An arginine at the heart of a helical protein surface

The most distinctive residue of this site is an arginine on a helix, its long, positively charged side chain held from two sides at once: acidic residues of an antibody's heavy chain pair with it, and an aromatic residue of the light chain lies against it. The protein is a Sel1 repeat family protein from Beggiatoa, and the binder is an antibody Fv, a heavy-chain and a light-chain variable domain. Structures and effects on binding alike are computed here; none has been measured in an experiment.

Target sequence: MMNLEKTDFSKTYWQAEQGNAEAQYQLGLMYSEGEATQQNFDRALFWLSKAARQGHPKAHYSLVLLRQIQRTQKRALQ

Starting binder: VH: QVHLQQSGAELMKPGASVKISCKATGYTFTGYLMEWVKQRPGHGLEWLGEIGFGIGYTHYNEKFKGKATFTTDTSSNTAYMQLSSLTSEDSAVYYCSRWEDSPKVDYWGQGTSVTVSS VL: DIVMTQATPSIPVTPGESVSISCRSNKSLLNSYGINQLYWFLQRPGQSPRLLIFRASTRGSGVPDRFSGSGSGTAFTLRISRVEAADVGIYFCLQGGSNNFTFGAGTKLELK

The two are predicted to dock like this:
Amino acid sequence: MMNLEKTDFSKTYWQAEQGNAEAQYQLGLMYSEGEATQQNFDRALFWLSKAARQGHPKAHYSLVLLRQIQRTQKRALQ
Amino acid sequence: QVHLQQSGAELMKPGASVKISCKATGYTFTGYLMEWVKQRPGHGLEWLGEIGFGIGYTHYNEKFKGKATFTTDTSSNTAYMQLSSLTSEDSAVYYCSRWEDSPKVDYWGQGTSVTVSS
Amino acid sequence: DIVMTQATPSIPVTPGESVSISCRSNKSLLNSYGINQLYWFLQRPGQSPRLLIFRASTRGSGVPDRFSGSGSGTAFTLRISRVEAADVGIYFCLQGGSNNFTFGAGTKLELK
């Protein structure tokens, strides 16, 4: 439901700004996938990096994957 | 290699404002955190806050809100810190820095000395 | 804010000795992932700080293994075995367990 998705994004964003590492990880995933927000790889990298700094177990793996995707997209000039 | 080059020393009068630059080379810093650190003789290190390079994120140490303002210019790969309403308490060396969890390498600028005198 | 205390401002050493530097926090730095969000930095005379240890016990890249960190929660120790002349400088702990990073006041390591 669209209202629940908007509420989930806003709550996640606020929790991420407060330093919650799980929220930072989820926010990074939302930006990387374009879920509940417009896709933005720079913001995804940023929030995943903050989660990784805290030792979030999945954040480093997600960073590696996202950097690979972003590098491929930058090289794909048509 | 990654390098952070800061602007040169500043001699300032009380009440003025100063803007310190930190130019990053050897890597595109967009999406990375940049930390600002103050060092006064005899007072150790104080964290001023951080900025997300080119992504619209800033977080200030409450002690320095209103004193320090962070900006970035992604086209020149440069971060800036402005200090306003200078007093003698602002006389210090200021560093820009980046922590990175993997491969656990940190980068520091060489420091910018700000001296506030009458 | 989390308060970081380095109770010893200065430690005189002779090269070849081992030394320990203490750092305490008023709140636990151990997060829900089992990570102590504690850093150690060294600032040599006339130089910028550099990272030695993160997560209380993990050495930064290129840091010799004679530097080791230990501790958990609110009490942390940096141990330097076989001190060298190049190890002189000020050692700072830094907490990353809150939104506002806080340094300890520093412990100066100096030659006797």

Residues are numbered sequentially along each chain. The arginine is target Arg53. In the starting model, heavy-chain Glu35 and Glu50 form salt bridges with it, Glu50 also reaches target Lys50, and light-chain Phe101 packs against it. Heavy-chain Ile55 and Tyr57 cover target Phe46, an oily patch beside the charged one. Light-chain Tyr33 rests on target Ala21 and the loop Gly55, His56 and Pro57. This is the first baseline; each design changes the best one so far.

The first design carries heavy-chain G52N/light-chain N31S/light-chain Y33G, all in binding loops. Relative to the baseline, it is predicted to be a much poorer binder of the target, so the baseline stays. Gly52 sits near target Phe46, Asn31 hydrogen-bonds to the backbone of target Gln54, and Tyr33 covers the Gly55–Pro57 loop. With all three changed, the model finds no reliable placement. Loss of the tyrosine's aromatic surface probably contributes, though the mutations cannot be separated.

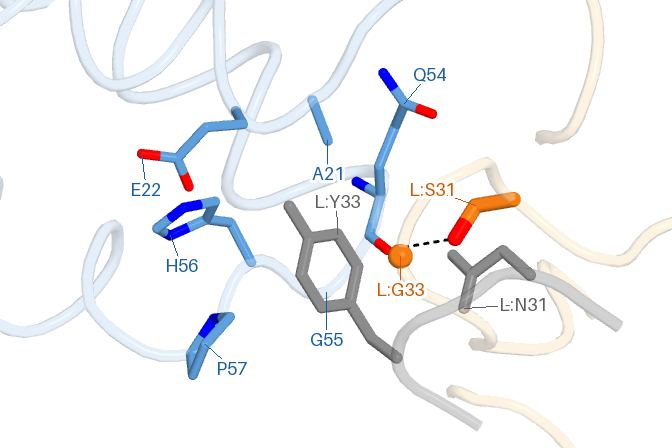
Light-chain Y33G and N31S near target Ala21, Gln54, Gly55, His56 and Pro57, with old side chains gray, new ones orange and target residues blue. The close-ups each come from a single predicted structure, whose polar contacts are dashed; the text goes by what most predictions agree on, which may be fewer bonds.

Next comes heavy-chain E50A/light-chain Q37H/light-chain N99T. What happens to predicted binding is that it goes down, and the baseline is kept. Glu50 had paired with target Lys50 and Arg53, Gln37 sat near target Gln54, and Asn99 hydrogen-bonded to the backbone of target Gln18. The new complex is not modelled with confidence. Alanine has no charge to offer the two basic residues, a likely part of the loss.

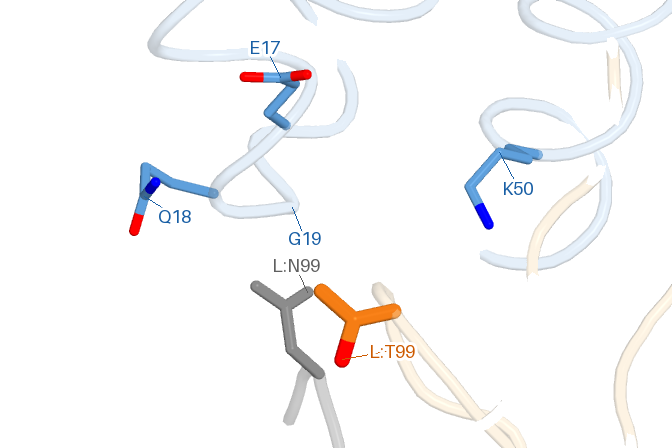
Light-chain N99T beside target Glu17, Gln18, Gly19 and Lys50.

Now put heavy-chain G31D/heavy-chain D101F/light-chain Y33N into the binder: predicted affinity for the target falls steeply, and the baseline stands. Gly31 lies close to target Asp42, Leu45 and Phe46, and Asp101 close to Ser49, Ala52 and Arg53. Neither they nor residue 33 keeps a dependable position in the new model. Asparagine is polar but has no ring to replace that of Tyr33, which may be one reason among several.

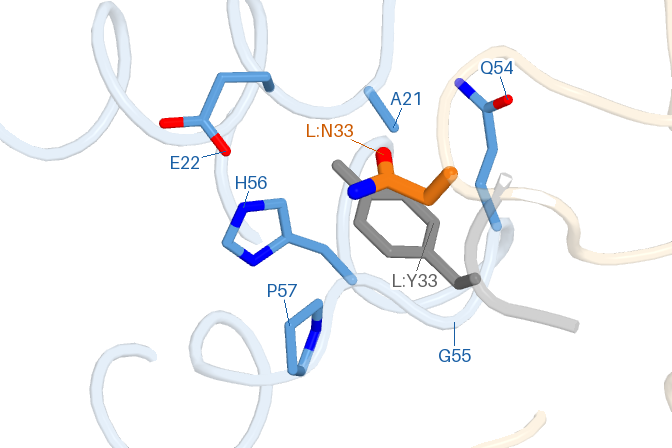
Light-chain Y33N facing target Ala21, Gln54, Gly55, His56 and Pro57.

Entry — light-chain N31Q, binder against the target: a large predicted regression from the baseline, which remains in place. This mutation stands alone. Asn31 used its side chain to hydrogen-bond to the backbone of target Gln54; glutamine carries the same amide on a longer chain, yet the interface is no longer placed with confidence. The extra length is the likely problem.

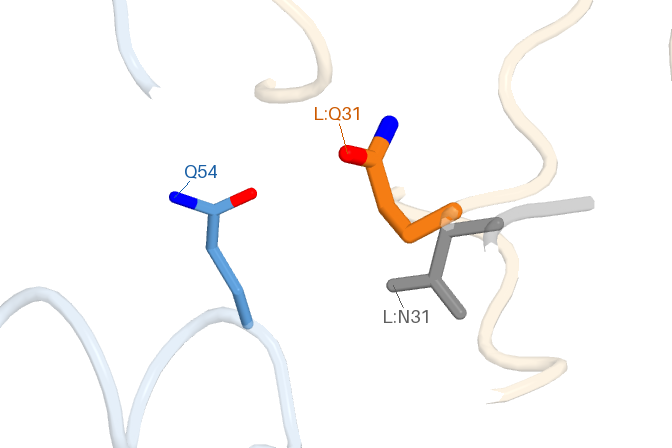
Light-chain N31Q at target Gln54.

The next design joins heavy-chain G31R/heavy-chain E50F/heavy-chain S102G. According to the prediction, it is far worse at holding the target, and the baseline is unchanged. Glu50 loses its charge, Ser102 loses the side chain that had hydrogen-bonded to target His60, and Gly31 gains a bulky cation. No trustworthy arrangement emerges. Removing the negative charge opposite Lys50 and Arg53 plausibly hurts, but the blame is shared among three changes.

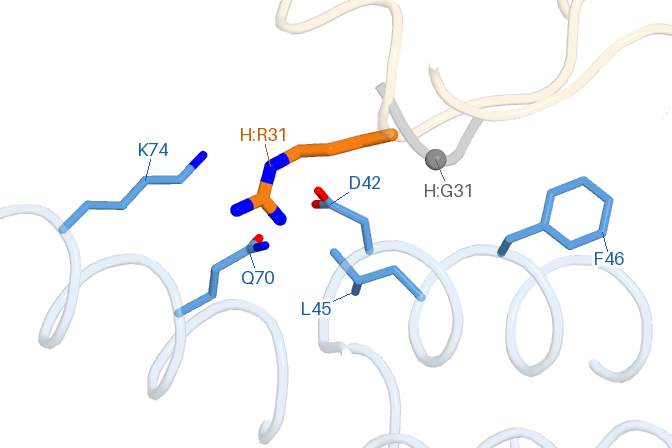
Heavy-chain G31R, laid onto the earlier design's pose, near target Asp42, Leu45, Phe46, Gln70 and Lys74.

Looking at heavy-chain Y32K/heavy-chain S102T/light-chain N99D, the predicted binding verdict is neutral; the baseline is retained. Tyr32 had hydrogen-bonded to target Arg67, while Lys32 only grazes Phe46. Thr102 packs against target His60 where serine had hydrogen-bonded, and Asp99 makes only slight contact with Gln18. These weaker-looking contacts do not explain why the overall prediction holds level.

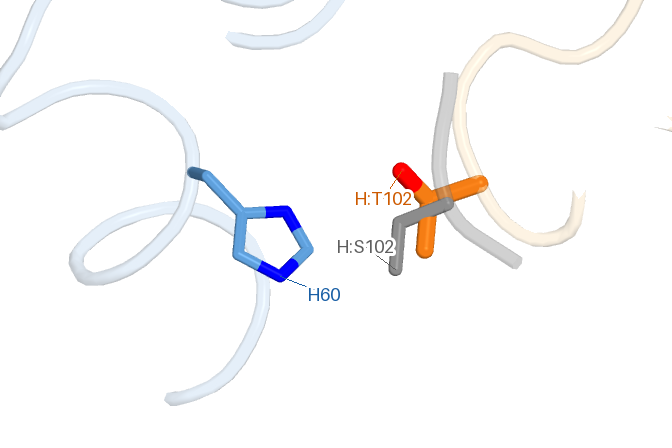
Heavy-chain S102T at target His60.

Light-chain Y33R is tested by itself. Relative to the baseline, it is predicted to be a much poorer binder of the target, and it is not carried forward. Tyrosine had spread over Ala21, Gly55, His56 and Pro57; with arginine, the computed complex loses its definite pose. Arginine is long enough to reach but is charged and not aromatic, so the ring itself seems to matter here.

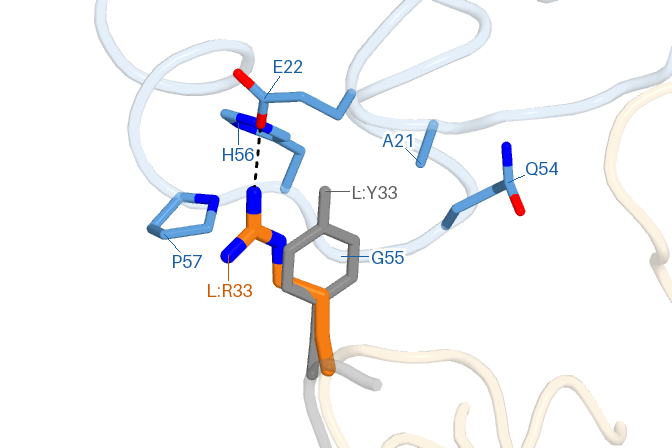
Light-chain Y33R beside target Ala21, Gln54, Gly55, His56 and Pro57.

Then comes heavy-chain W99E/light-chain I35Q/light-chain Q37G. What happens to predicted binding is that it goes down, leaving the baseline as it was. Glu99 stays near target Arg53, as Trp99 had, and Gln35 now packs on target Gly55, but Gly37 has no lasting contact. Elsewhere, heavy-chain Phe29 gains packing on target Arg71 and Thr30 trades packing on Asp42 for a hydrogen bond, while Ser102 loses its hydrogen bond to His60. The contacts are mixed and single out no cause.

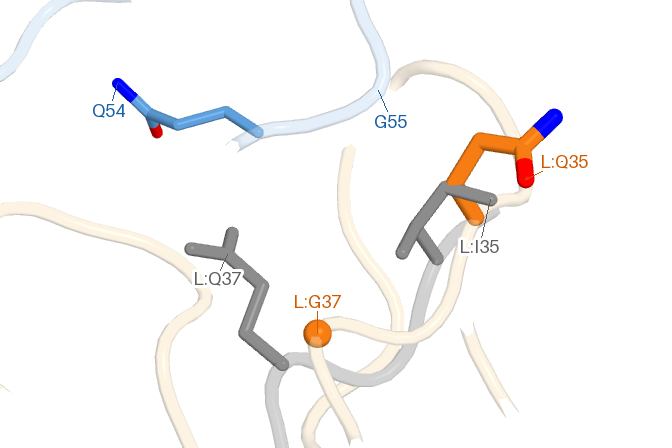
Light-chain I35Q and Q37G near target Gln54 and Gly55.

When light-chain I35R goes into the binder alone, predicted affinity for the target falls sharply, and the baseline stays. Ile35 lies lightly against target Gln54 and Gly55. Arginine there leaves the model without a convincing pose; a long, charged side chain is probably too much for a spot filled by a compact, oily one.

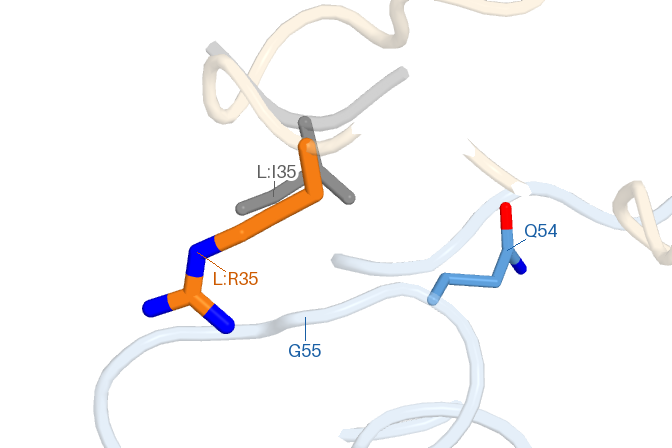
Light-chain I35R at target Gln54 and Gly55.

Entry — heavy-chain D101G, binder against the target: a predicted regression from the baseline, which is kept. Asp101 had sat close to target Ser49, Ala52 and Arg53, and glycine holds no steady contact. The neighboring Ser102 also loses its hydrogen bond to His60. Losing a negative charge near Arg53 is a reasonable explanation.

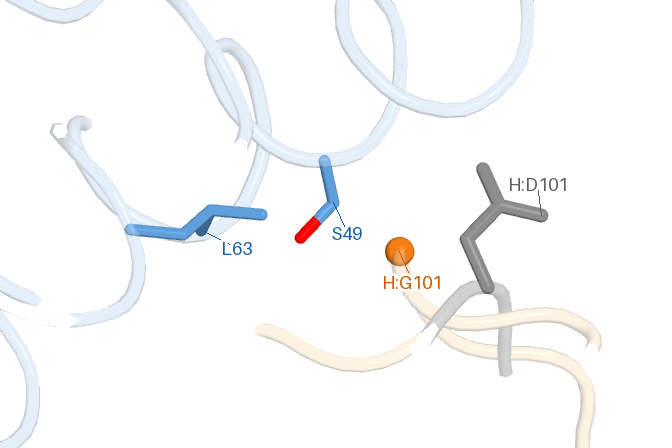
Heavy-chain D101G near target Ser49 and Leu63, with the old binder laid onto the new pose.

Heavy-chain G52F is a single mutation beside the oily patch. According to the prediction, it makes the binder far better at holding the target, and it becomes the new baseline. Gly52 had merely skimmed target Phe46; Phe52 packs on both Leu45 and Phe46. The backbone of heavy-chain Gly31 also gains a hydrogen bond to Arg67, and light-chain Ile35 packs on Gly55. In exchange, heavy-chain Thr30, Leu33 and Tyr57 lose packing on Asp42, Phe46 and Trp47 respectively. An aromatic side chain meeting oily neighbors likely accounts for much of the gain.

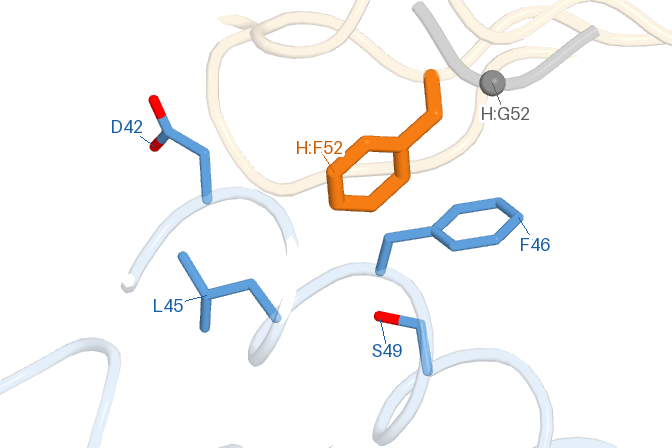
Heavy-chain G52F against target Asp42, Leu45, Phe46 and Ser49.

From this baseline comes heavy-chain Y32V/heavy-chain E100R/light-chain Y39G. Looking at the combination, the predicted binding verdict is strongly unfavorable, and it is dropped. Tyr32 had packed on target Arg67, and Glu100 had formed a salt bridge with it. Val32 makes only slight contact, and Gly39 loses its touch on Arg53. Arg100 hydrogen-bonds to the backbone of Arg53 but brings like charge close to it, a probable penalty within a joint result.

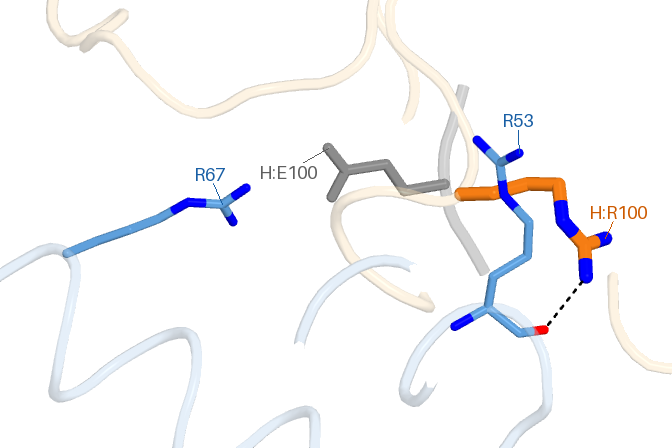
Heavy-chain E100R near target Arg53 and Arg67.

Heavy-chain Y32S follows alone. Relative to the baseline, it is predicted to be a poorer binder of the target, so the baseline remains. Ser32 barely meets target Arg67, where tyrosine had packed, and the salt bridge from heavy-chain Glu100 to Arg67 disappears too. Serine is probably too small to replace the tyrosine's contact.

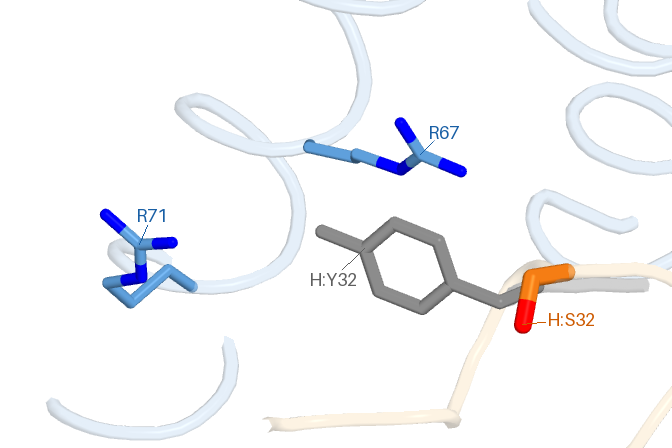
Heavy-chain Y32S near target Arg67 and Arg71.

The next design is heavy-chain I55L/heavy-chain E100Y/light-chain Y33K. What happens to predicted binding is that it drops a long way, and the baseline is untouched. Ile55 had covered Asp42, Arg43 and Phe46, Glu100 had paired with Arg67, and Tyr33 had packed on Ala21, His56 and Pro57. The computed complex is left unsettled. Lysine again supplies charge but no ring at position 33, a plausible contributor.

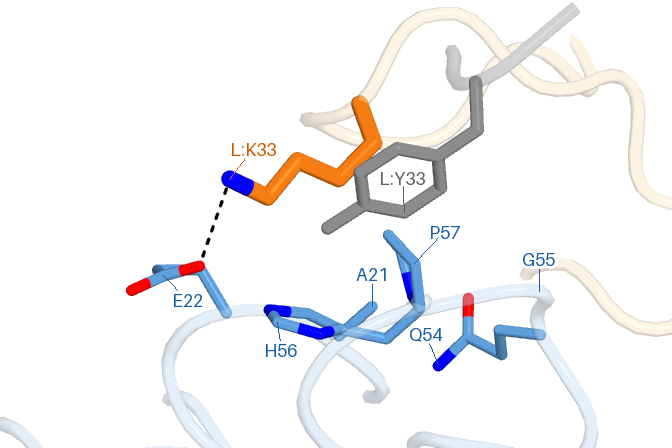
Light-chain Y33K facing target Ala21, Gln54, Gly55, His56 and Pro57.

When heavy-chain F52R is put into the binder, predicted affinity for the target falls heavily, and Phe52 stays in the baseline. The phenylalanine packs on target Leu45 and Phe46; with arginine, the model cannot fix the interface reliably. A charged side chain is likely a poor match for that oily pair.

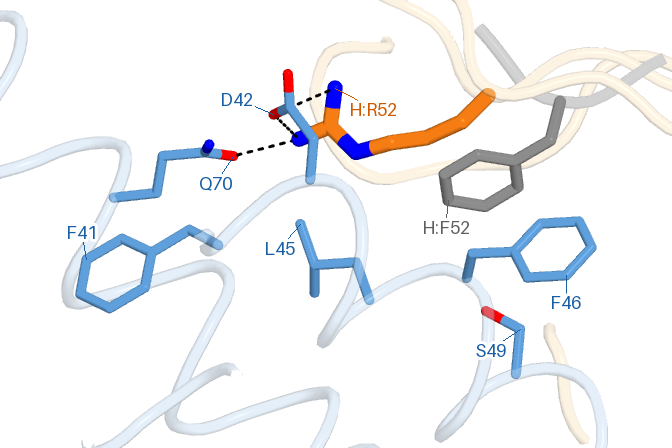
Heavy-chain F52R near target Asp42, Leu45, Phe46 and Ser49.

Entry — heavy-chain L33F, binder against the target: a predicted improvement on the baseline, carried forward as the new one. Leu33 had only brushed Ser49 and Arg53. Phe33 packs on Phe46, Ser49, Lys50 and Arg53, and neighboring Phe52 now packs on Ser49 as well. The larger aromatic side chain probably helps by covering more of the surface.

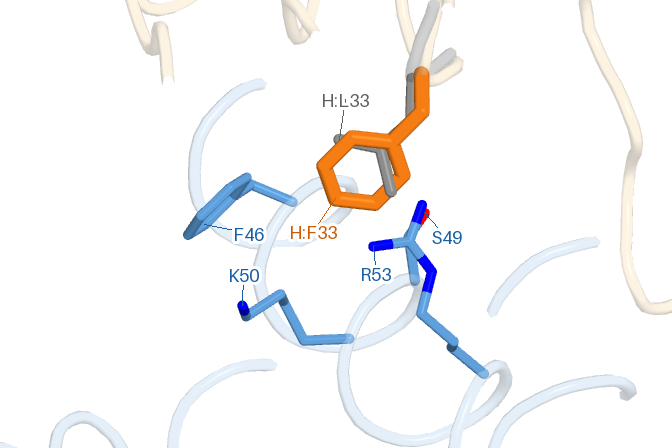
Heavy-chain L33F over target Phe46, Ser49, Lys50 and Arg53.

Another design combines heavy-chain F53P/heavy-chain S102V/light-chain F101Y. According to the prediction, it is better at holding the target, and it replaces the baseline. Position 53 has no steady target contact before or after. Val102 keeps the packing on His60 but gives up serine's hydrogen bond. Tyr101 keeps the packing on Arg53 and adds a hydrogen bond, which may help because tyrosine is aromatic and polar at once. Phe52 loses its packing on Ser49. The gain belongs to the set.

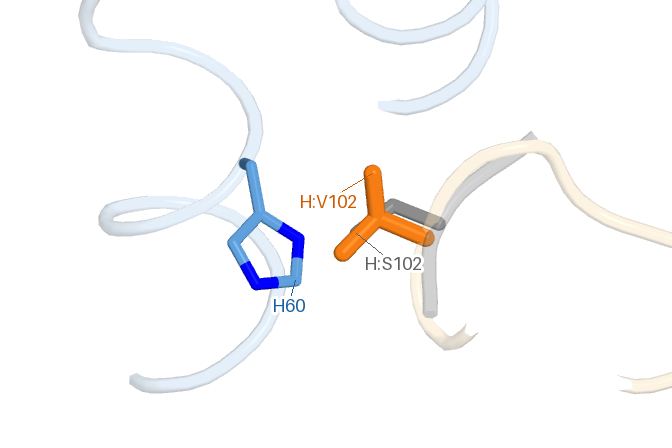
Heavy-chain S102V at target His60.

This last design is the overall best, predicted to bind far better than the starting one. It carries heavy-chain L33F, G52F, F53P and S102V with light-chain F101Y.

Best binder: VH: QVHLQQSGAELMKPGASVKISCKATGYTFTGYFMEWVKQRPGHGLEWLGEIFPGIGYTHYNEKFKGKATFTTDTSSNTAYMQLSSLTSEDSAVYYCSRWEDVPKVDYWGQGTSVTVSS VL: DIVMTQATPSIPVTPGESVSISCRSNKSLLNSYGINQLYWFLQRPGQSPRLLIFRASTRGSGVPDRFSGSGSGTAFTLRISRVEAADVGIYFCLQGGSNNYTFGAGTKLELK

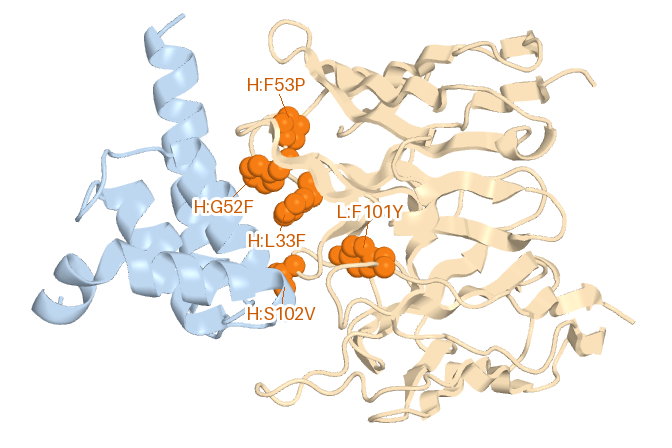
The whole complex, target pale blue and binder pale orange, with the side chains that differ from the start shown as orange spheres.

What this target wants, as far as the predictions show, is aromatic cover over its oily patch and negative charge beside its arginines. They favor phenylalanine at heavy-chain 52, against Leu45 and Phe46, and at 33, reaching from Phe46 to Arg53; arginine at 52 is strongly disfavored. Heavy-chain Glu35 and Glu50 pair with Arg53, and Glu100 with Arg67. Every design that replaced Glu50 or Glu100 fared worse, though always alongside other mutations. Asp101 is better kept than cut to glycine.

On the light chain, Tyr33 is the firmest lesson: glycine, asparagine, arginine and lysine all fared far worse, arginine even alone. Asn31 also looks particular, since glutamine alone failed badly and serine did so in company. Position 35 favors isoleucine over arginine, and position 101 accepts an aromatic residue against Arg53, with tyrosine part of a favorable set.

Other positions are less settled. Heavy-chain Tyr32 is favored over serine once Phe52 is present, yet lysine was tolerated earlier in a mixed design. Position 102 took threonine and valine in designs that held or gained, while glycine appeared in one that fell. Above all, the predictions advise against placing positive charge on the oily patch or beside Arg53, and against giving up the ring at light-chain 33.